# Fitting a nanobody to a thioesterase

A phenylalanine sits on a helix of our target, a thioesterase superfamily protein, with alanine, valine, isoleucine and leucine side chains nearby. This largely hydrophobic surface is where a 118-residue nanobody is modelled to dock. Every structure and every effect on binding described here is predicted by computation, not measured.

Target sequence: MDNGICEAVVKHDKKYDGIYESFHGGLLMTVADSISAFALLTLAGAEAKITTTDMNIRFLAACRTDVRAVARVIKHGRTLAPVAVDLYDMNNVHVAVAQVNYIILKPFNG

Starting nanobody: EVQLQASGGGLVQPGGSLRLSCAASGIDISTRDMSWYRQAPGKQREVVATISDFGMIIYQDSVEGRFTISRDMAKNTVYLQMNSLKPEDTAVYFCNAHKFGSRGDAYWGQGTQVTVSS

In silico complex, binder last:
């Protein structure tokens, strides 16, 4: 992770599979929310307080492998920061696309 | 009371290895994003590696392939294995426990000094 870009591979844990024996859509959303936060922190700084305001995700294909997630900060605004996330299976199939929007809060003491 | 006890720092030659430990008490690390940060003299604190509560692992580009973050749930401890150390890795290393989206829930450990020099 560096310069508003973050990439990770997340293992497919079959105990969380949905009814189609694929990577659960809710877990893909969780991946997108988490990786996008770290991408934003590379620009906003380690002590920045950020919170997700909203997100959307489109599921494009079933994912039956581990997932590769790529987050890119679209804009590091003073207060608002949208982050784009792309999710691929291990065969490079584009399985989901998301946008995660953040608000940047002032740091707390302590 | 939440405590994060970081240890394992020291002086090592270039190419050497160190293993940092972060023992947690007062929280269950399985419920938190656990991260290692570092701060070199005159620089801002930066994220080095993180492991999410669901097991997603992310590395800073400059350490990927050399550092490995892991956790032992039975010991409630997070590790950073640092191999192929370079002088640019010299910094104070901090353990952090946090949950994104929660105000005021971040916890920081005291730092442990890592010095890489000939």

Numbering runs sequentially along each chain rather than following an antibody scheme. At the start, the nanobody's Thr50, Ile58 and Phe100 surround that phenylalanine, target Phe38. Each mutant is made from the running best and compared with it, and all substitutions are in the nanobody.

## 1. Ile58 to Tyr

Changing Ile58 to Tyr in CDR2 is predicted to weaken binding. The isoleucine rests against target Met1, Cys6 and Phe38. Tyrosine keeps only the last of these, reaches target Val10 and Val31, and hydrogen-bonds to target Ser34. The pose shifts and the nanobody's Phe54 loses those same valines, suggesting that the larger ring displaces a neighbour.

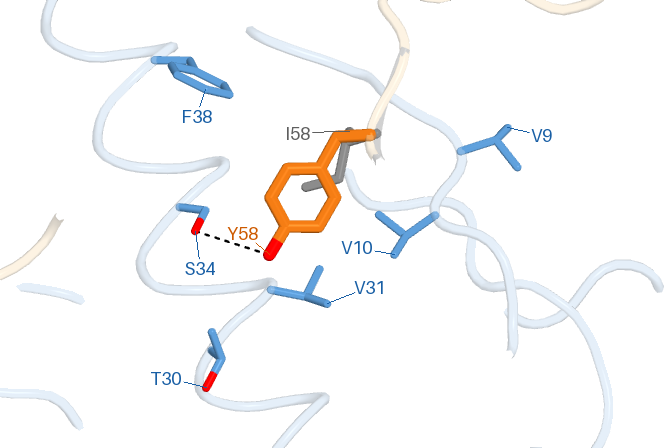
Ile58 (gray) to Tyr (orange), with the old binder laid onto the new pose and target residues including Val10, Ser34 and Phe38 in blue. Dashes in these pictures mark polar contacts in a single prediction; the text follows the consensus of the predictions, so the two can differ.

## 2. Asp33 to Asn, Phe54 to Asn, Phe100 to Ser

Together, Asp33 to Asn, Phe54 to Asn and Phe100 to Ser are predicted to be damaging. Asp33 only grazes the target, whereas Phe54 covers target Val10, Thr30, Val31 and Ser34, and Phe100 covers target Ala37, Phe38 and Leu41. The mutant cannot be placed reliably. Losing two aromatic rings is a plausible cause, but the substitutions cannot be judged separately.

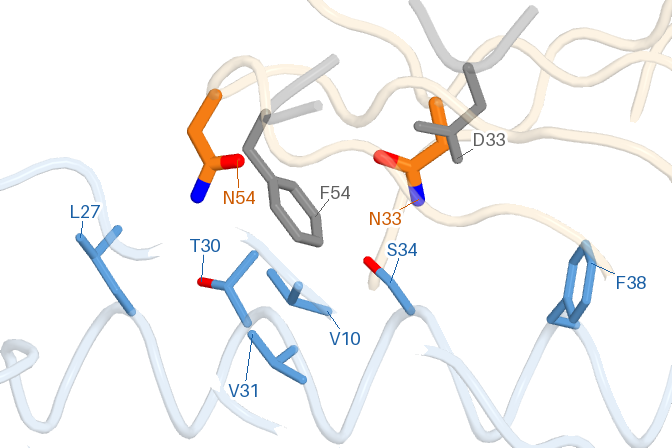
Phe54 to Asn and Asp33 to Asn, with target Val10, Thr30, Val31, Ser34 and Phe38.

## 3. Ala106 to Asn

Computed binding goes up with Ala106 to Asn in CDR3. Alanine has no steady contact, while asparagine brushes target loop residues Ala46 and Glu47. Elsewhere, the nanobody's Asp33 settles against target Phe38. An amide may suit this partly polar loop, although such light contacts explain little. This mutant becomes the running best.

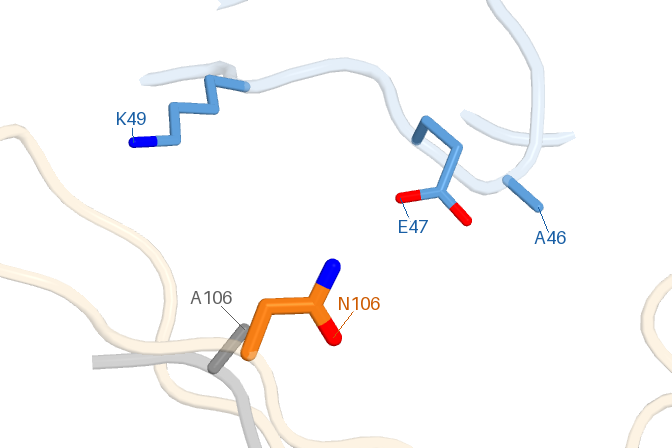
Ala106 to Asn, with target Ala46, Glu47 and Lys49.

## 4. Ser102 to Leu

Ser102 to Leu, also in CDR3, is expected to enhance affinity greatly. Serine hardly reaches target Thr51; leucine lies against it and makes a backbone hydrogen bond with target Lys49. The nanobody's His98 now meets target Phe108, and its Asn106 hydrogen-bonds to the target's Ala46 backbone and Glu47, although a salt bridge from nanobody Arg45 to that glutamate is lost. Leucine seems to seat the whole loop, and it is carried forward.

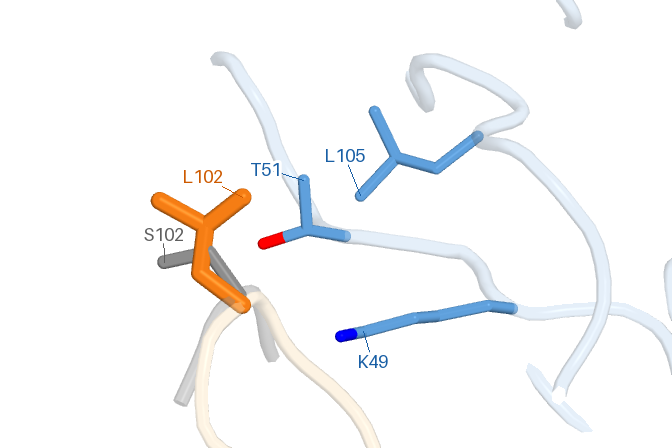
Ser102 to Leu, with target Lys49, Thr51 and Leu105.

## 5. Asp33 to Asn

On its own, Asp33 to Asn in CDR1 is predicted to be tolerated, leaving binding about the same. The two side chains are similar in shape and both lean on target Phe38, so the charge appears to matter little. The running best keeps Asp33.

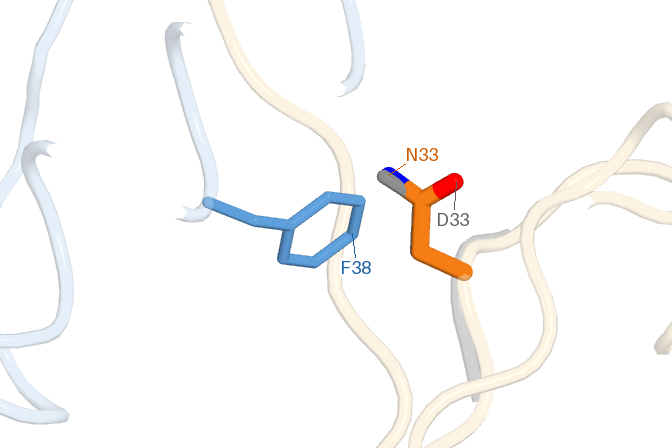
Asp33 to Asn, with target Phe38.

## 6. Ile58 to Phe, Phe100 to Tyr, Gly104 to Asp

Combining Ile58 to Phe, Phe100 to Tyr and Gly104 to Asp sends computed binding sharply down. Phe58 adds contacts with target Cys6 and Ala8, but Tyr100 loses target Ala37, Leu41 and Ile50, and Asp104 finds no steady partner. The pose shifts, and the nanobody's Met56 and His98 also lose contacts. No single substitution can be assigned the blame.

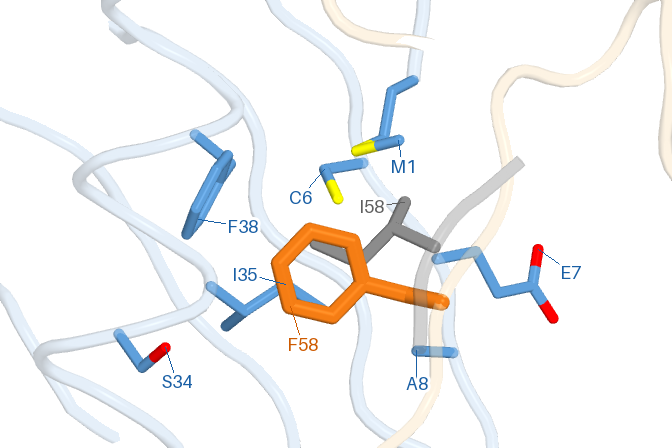
Ile58 to Phe, with target Met1, Cys6, Ala8 and Phe38.

## 7. Phe100 to Ile

Phe100 to Ile is predicted to be harmful. The CDR3 ring spans target Ala37, Phe38, Leu41 and Ile50, and isoleucine holds only the last. The nanobody's His98 and Asn106 also come away from target Phe108. In this setting, the smaller side chain is probably too short to bridge helix and strand.

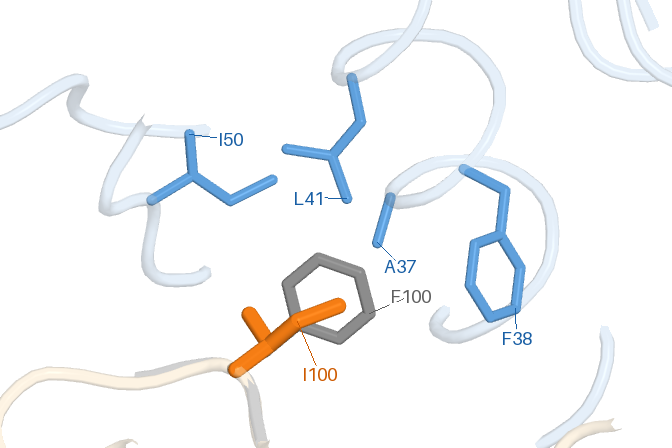
Phe100 to Ile, with target Ala37, Phe38, Leu41 and Ile50.

## 8. Met56 to Ile

In CDR2, Met56 to Ile is expected to reduce affinity. Methionine lies across the target's strand residues Ala8 and Val10 and its helix residues Ser34 and Ile35. Isoleucine touches only target Val10 and Val31. Both are hydrophobic, but a long, flexible chain likely follows this surface better than a branched one.

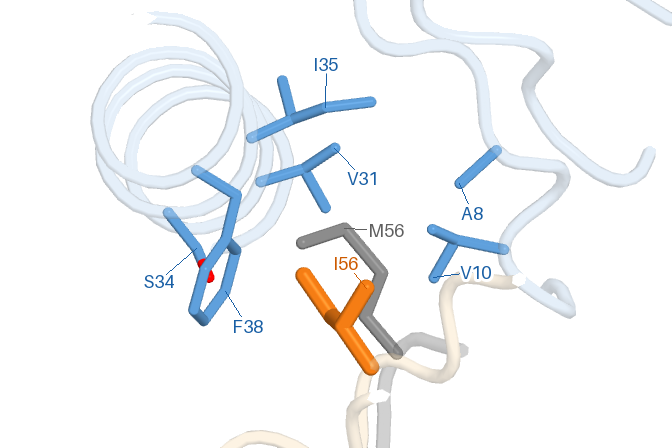
Met56 to Ile, with target Ala8, Val10, Val31, Ser34 and Ile35.

## 9. Ile58 to Phe

Computed binding goes down with Ile58 to Phe alone. The ring keeps target Met1 and Phe38 and adds target Cys6, Ala8 and Ile35. Meanwhile, nanobody Met56 loses target Ile35, and nanobody Trp108 loses its packing against target Glu47. As with tyrosine, the ring may gain contacts at other residues' expense.

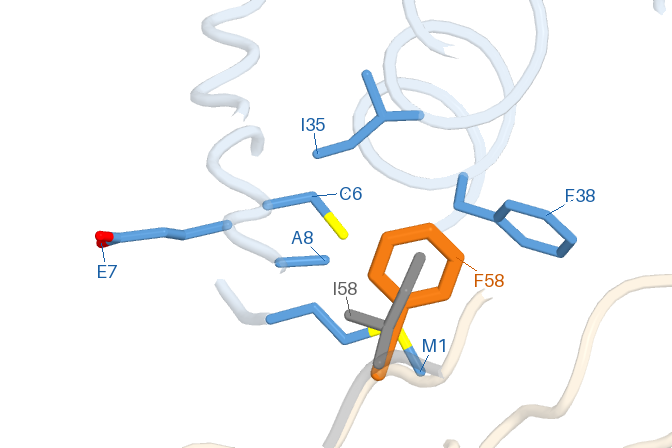
Ile58 to Phe, with target Met1, Cys6, Ala8, Ile35 and Phe38.

## 10. Phe54 to Leu

The CDR2 substitution Phe54 to Leu is predicted to weaken binding. Phenylalanine covers target Thr30, Val31 and Ser34, while leucine just skims the threonine. This stretch of helix seems to prefer a broad, flat side chain.

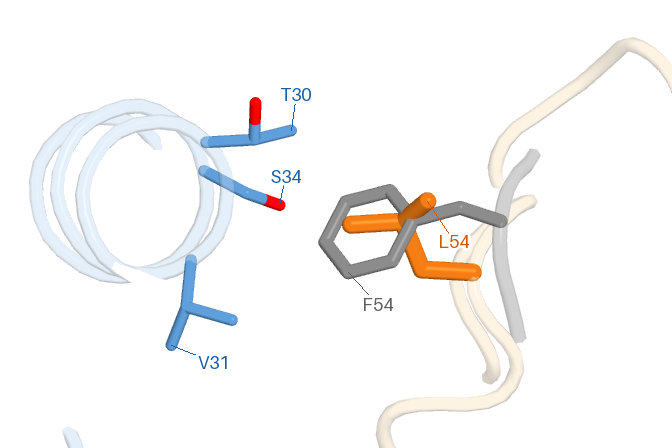
Phe54 to Leu, with target Thr30, Val31 and Ser34.

## 11. Thr50 to Lys

Thr50 to Lys is predicted to be very damaging. Either residue at this CDR2 position touches target Phe38. Elsewhere, the nanobody's Ile58 gains contacts and its Leu102 loses target Thr51. These changes hardly explain so large a drop; the cost may lie in burying a charge beside a hydrophobic ring.

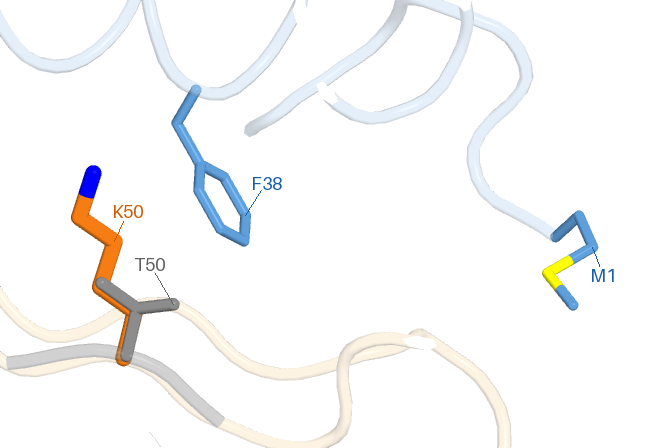
Thr50 to Lys, with target Met1 and Phe38.

## 12. Ser52 to Glu

A large loss of affinity is expected from Ser52 to Glu in CDR2. Serine sits lightly against target Ser34, and glutamate hydrogen-bonds to it. However, the pose shifts, separating the nanobody's Asp33, Tyr37 and Phe54 from target Phe38, Ala46 and Val31, respectively. The original arrangement probably has no room for a longer, charged side chain.

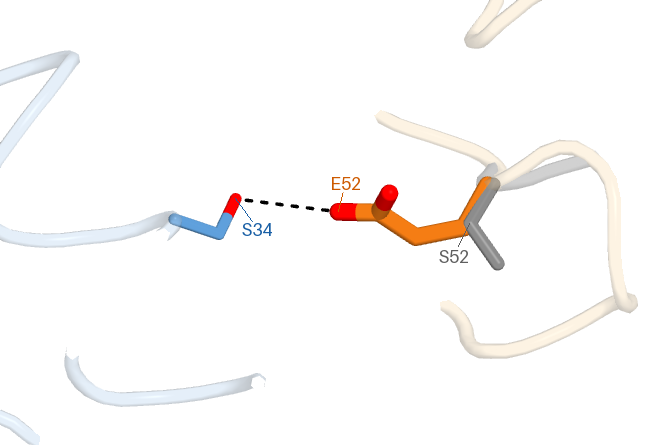
Ser52 to Glu, with target Ser34 and the old binder laid onto the new pose.

## 13. Asp33 to Ala, Leu102 to Thr, Asn106 to Met

The mutant carrying Asp33 to Ala, Leu102 to Thr and Asn106 to Met is predicted to bind more weakly. All three positions still touch the target, but position 102 loses its backbone hydrogen bond with target Lys49, and methionine does not reproduce asparagine's bonds to target Ala46 and Glu47. Those losses may explain the result, though no substitution is isolated.

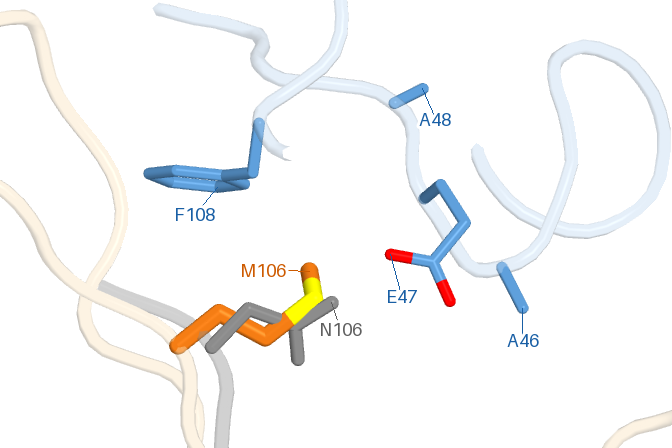
Asn106 to Met, with target Ala46, Glu47, Ala48 and Phe108.

## 14. Gly104 to Ser

With Gly104 to Ser in CDR3, computed binding falls. A faint contact with target Phe108 gives way to a faint one with target Lys49. The nanobody's His98 and Asn106 leave target Phe108, and its Leu102 loses the backbone bond to target Lys49. Glycine may allow a loop shape that a side chain disturbs.

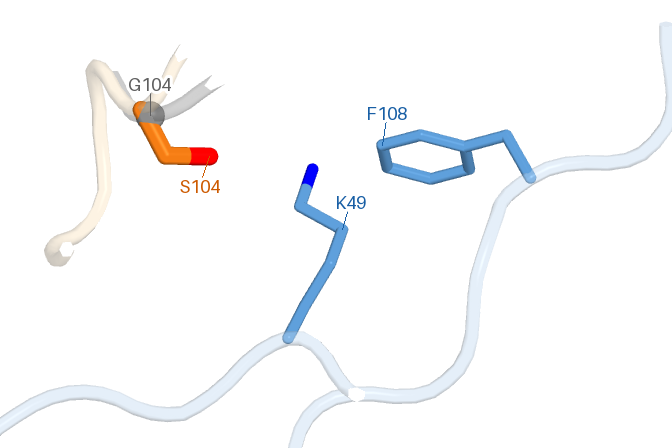
Gly104 to Ser, with target Lys49 and Phe108.

## 15. Leu102 to Lys

Leu102 to Lys is predicted to weaken binding severely. Where leucine engages target Lys49 and Thr51, lysine makes no lasting contact, and the nanobody's Asn106 loses both hydrogen bonds. A positive charge near target Lys49, together with lost packing, plausibly unseats CDR3.

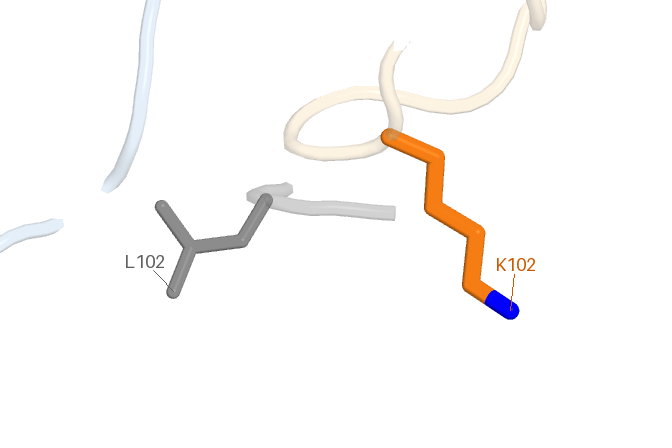
Leu102 to Lys, with the old binder laid onto the new pose and no target residue close enough to draw.

## 16. Phe100 to Leu

Changing Phe100 to Leu is expected to reduce affinity. Leucine loses target Phe38 and only grazes target Ala37, Leu41 and Ile50. The hydrogen bonds of nanobody Asn106 disappear too. Like isoleucine alone, leucine seems to underfill the space the ring leaves.

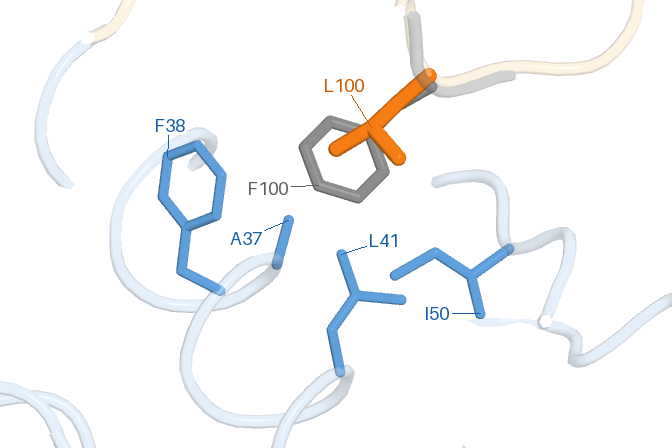
Phe100 to Leu, with target Ala37, Phe38, Leu41 and Ile50.

## 17. Ile58 to Arg

Ile58 to Arg is predicted to be highly harmful. Arginine trades target Met1 and Phe38 for target Cys6, and the backbone hydrogen bond between nanobody Tyr59 and target Met1 breaks. This hydrophobic spot again appears to resist extra bulk, with charge a likely further penalty.

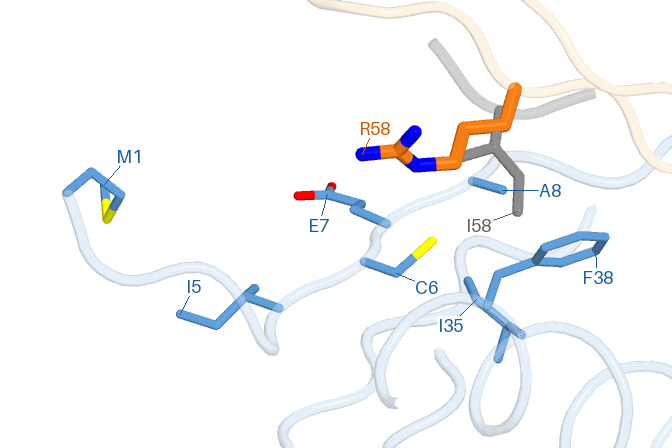
Ile58 to Arg, with target Met1, Cys6 and Phe38.

## 18. Gly104 to Tyr

Computed binding drops with Gly104 to Tyr. Glycine's light touch on target Phe108 is replaced by a ring resting on target Lys49, but the nanobody's Gly101 and Leu102 lose their backbone bonds to target Ile50 and Lys49. As with serine, a side chain here seems to pull CDR3 off the strand.

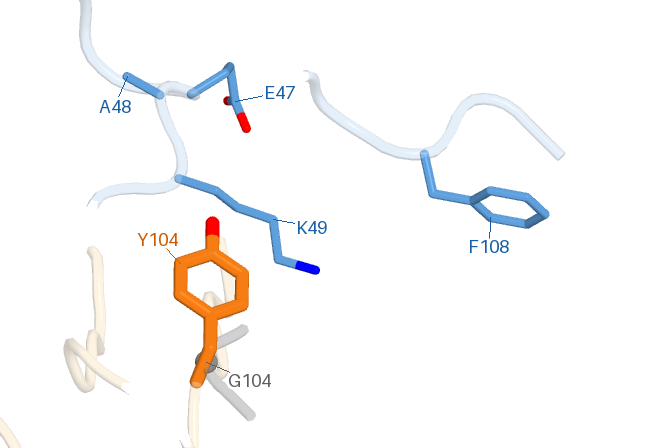
Gly104 to Tyr, with target Glu47, Ala48, Lys49 and Phe108.

## 19. His98 to Arg, Phe100 to Ile, Asp105 to Glu

Together, His98 to Arg, Phe100 to Ile and Asp105 to Glu in CDR3 are predicted to strengthen binding. Histidine touches target Phe108, whereas arginine lies against target Leu41 and hydrogen-bonds to the target's Ala46 backbone. Ile100 keeps target Ala37 and Ile50, and Glu105, like aspartate, scarcely meets target Phe108. Nanobody Leu102 gains a backbone bond to target Thr51.

Since Ile100 alone is predicted to be harmful, its companions evidently matter. Arginine may cover the leucine that the ring leaves behind, but no mutant tests this separately. All three substitutions are kept.

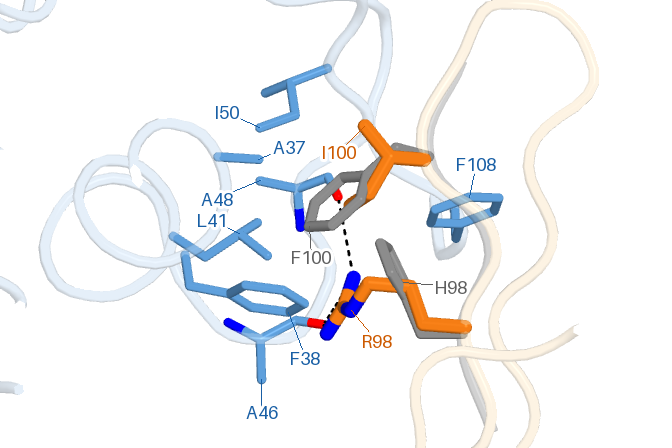
Phe100 to Ile and His98 to Arg, with target Ala37, Leu41, Ala46, Ile50 and Phe108.

## The resulting design

Mutant 19 is the overall best, with predicted binding far stronger than at the start and a confidently modelled interface. It carries His98 to Arg, Phe100 to Ile, Ser102 to Leu, Asp105 to Glu and Ala106 to Asn.

Final nanobody: EVQLQASGGGLVQPGGSLRLSCAASGIDISTRDMSWYRQAPGKQREVVATISDFGMIIYQDSVEGRFTISRDMAKNTVYLQMNSLKPEDTAVYFCNARKIGLRGENYWGQGTQVTVSS

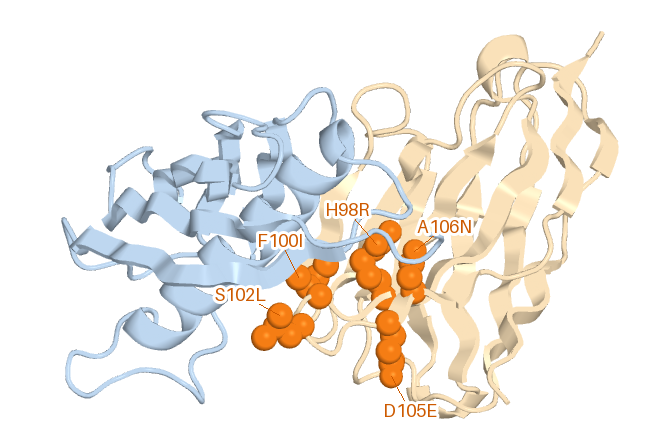
The final complex, with the target pale blue, the nanobody pale orange and the side chains that differ from the start as orange spheres.

## What this target wants

Around target Phe38 and its helix, the predictions favor uncharged CDR2 side chains of particular shapes: aromatic Phe54, flexible Met56 and compact Ile58, with small residues at nanobody positions 50 and 52.

Along target Lys49 to Thr51, they favor a CDR3 that bonds through its backbone, with hydrophobic Leu102 and glycine at 104. The amide of nanobody Asn106 suits target Ala46 and Glu47. Nanobody position 100 does best with a hydrophobic residue, either phenylalanine or isoleucine accompanied by Arg98 and Glu105.

The predictions disfavor long, charged side chains at nanobody positions 50, 52, 58 and 102, aromatic rings at 58, and shrinking 54 or 100 on its own. They also warn against gaining a new contact at the cost of the packing and backbone hydrogen bonds already in place.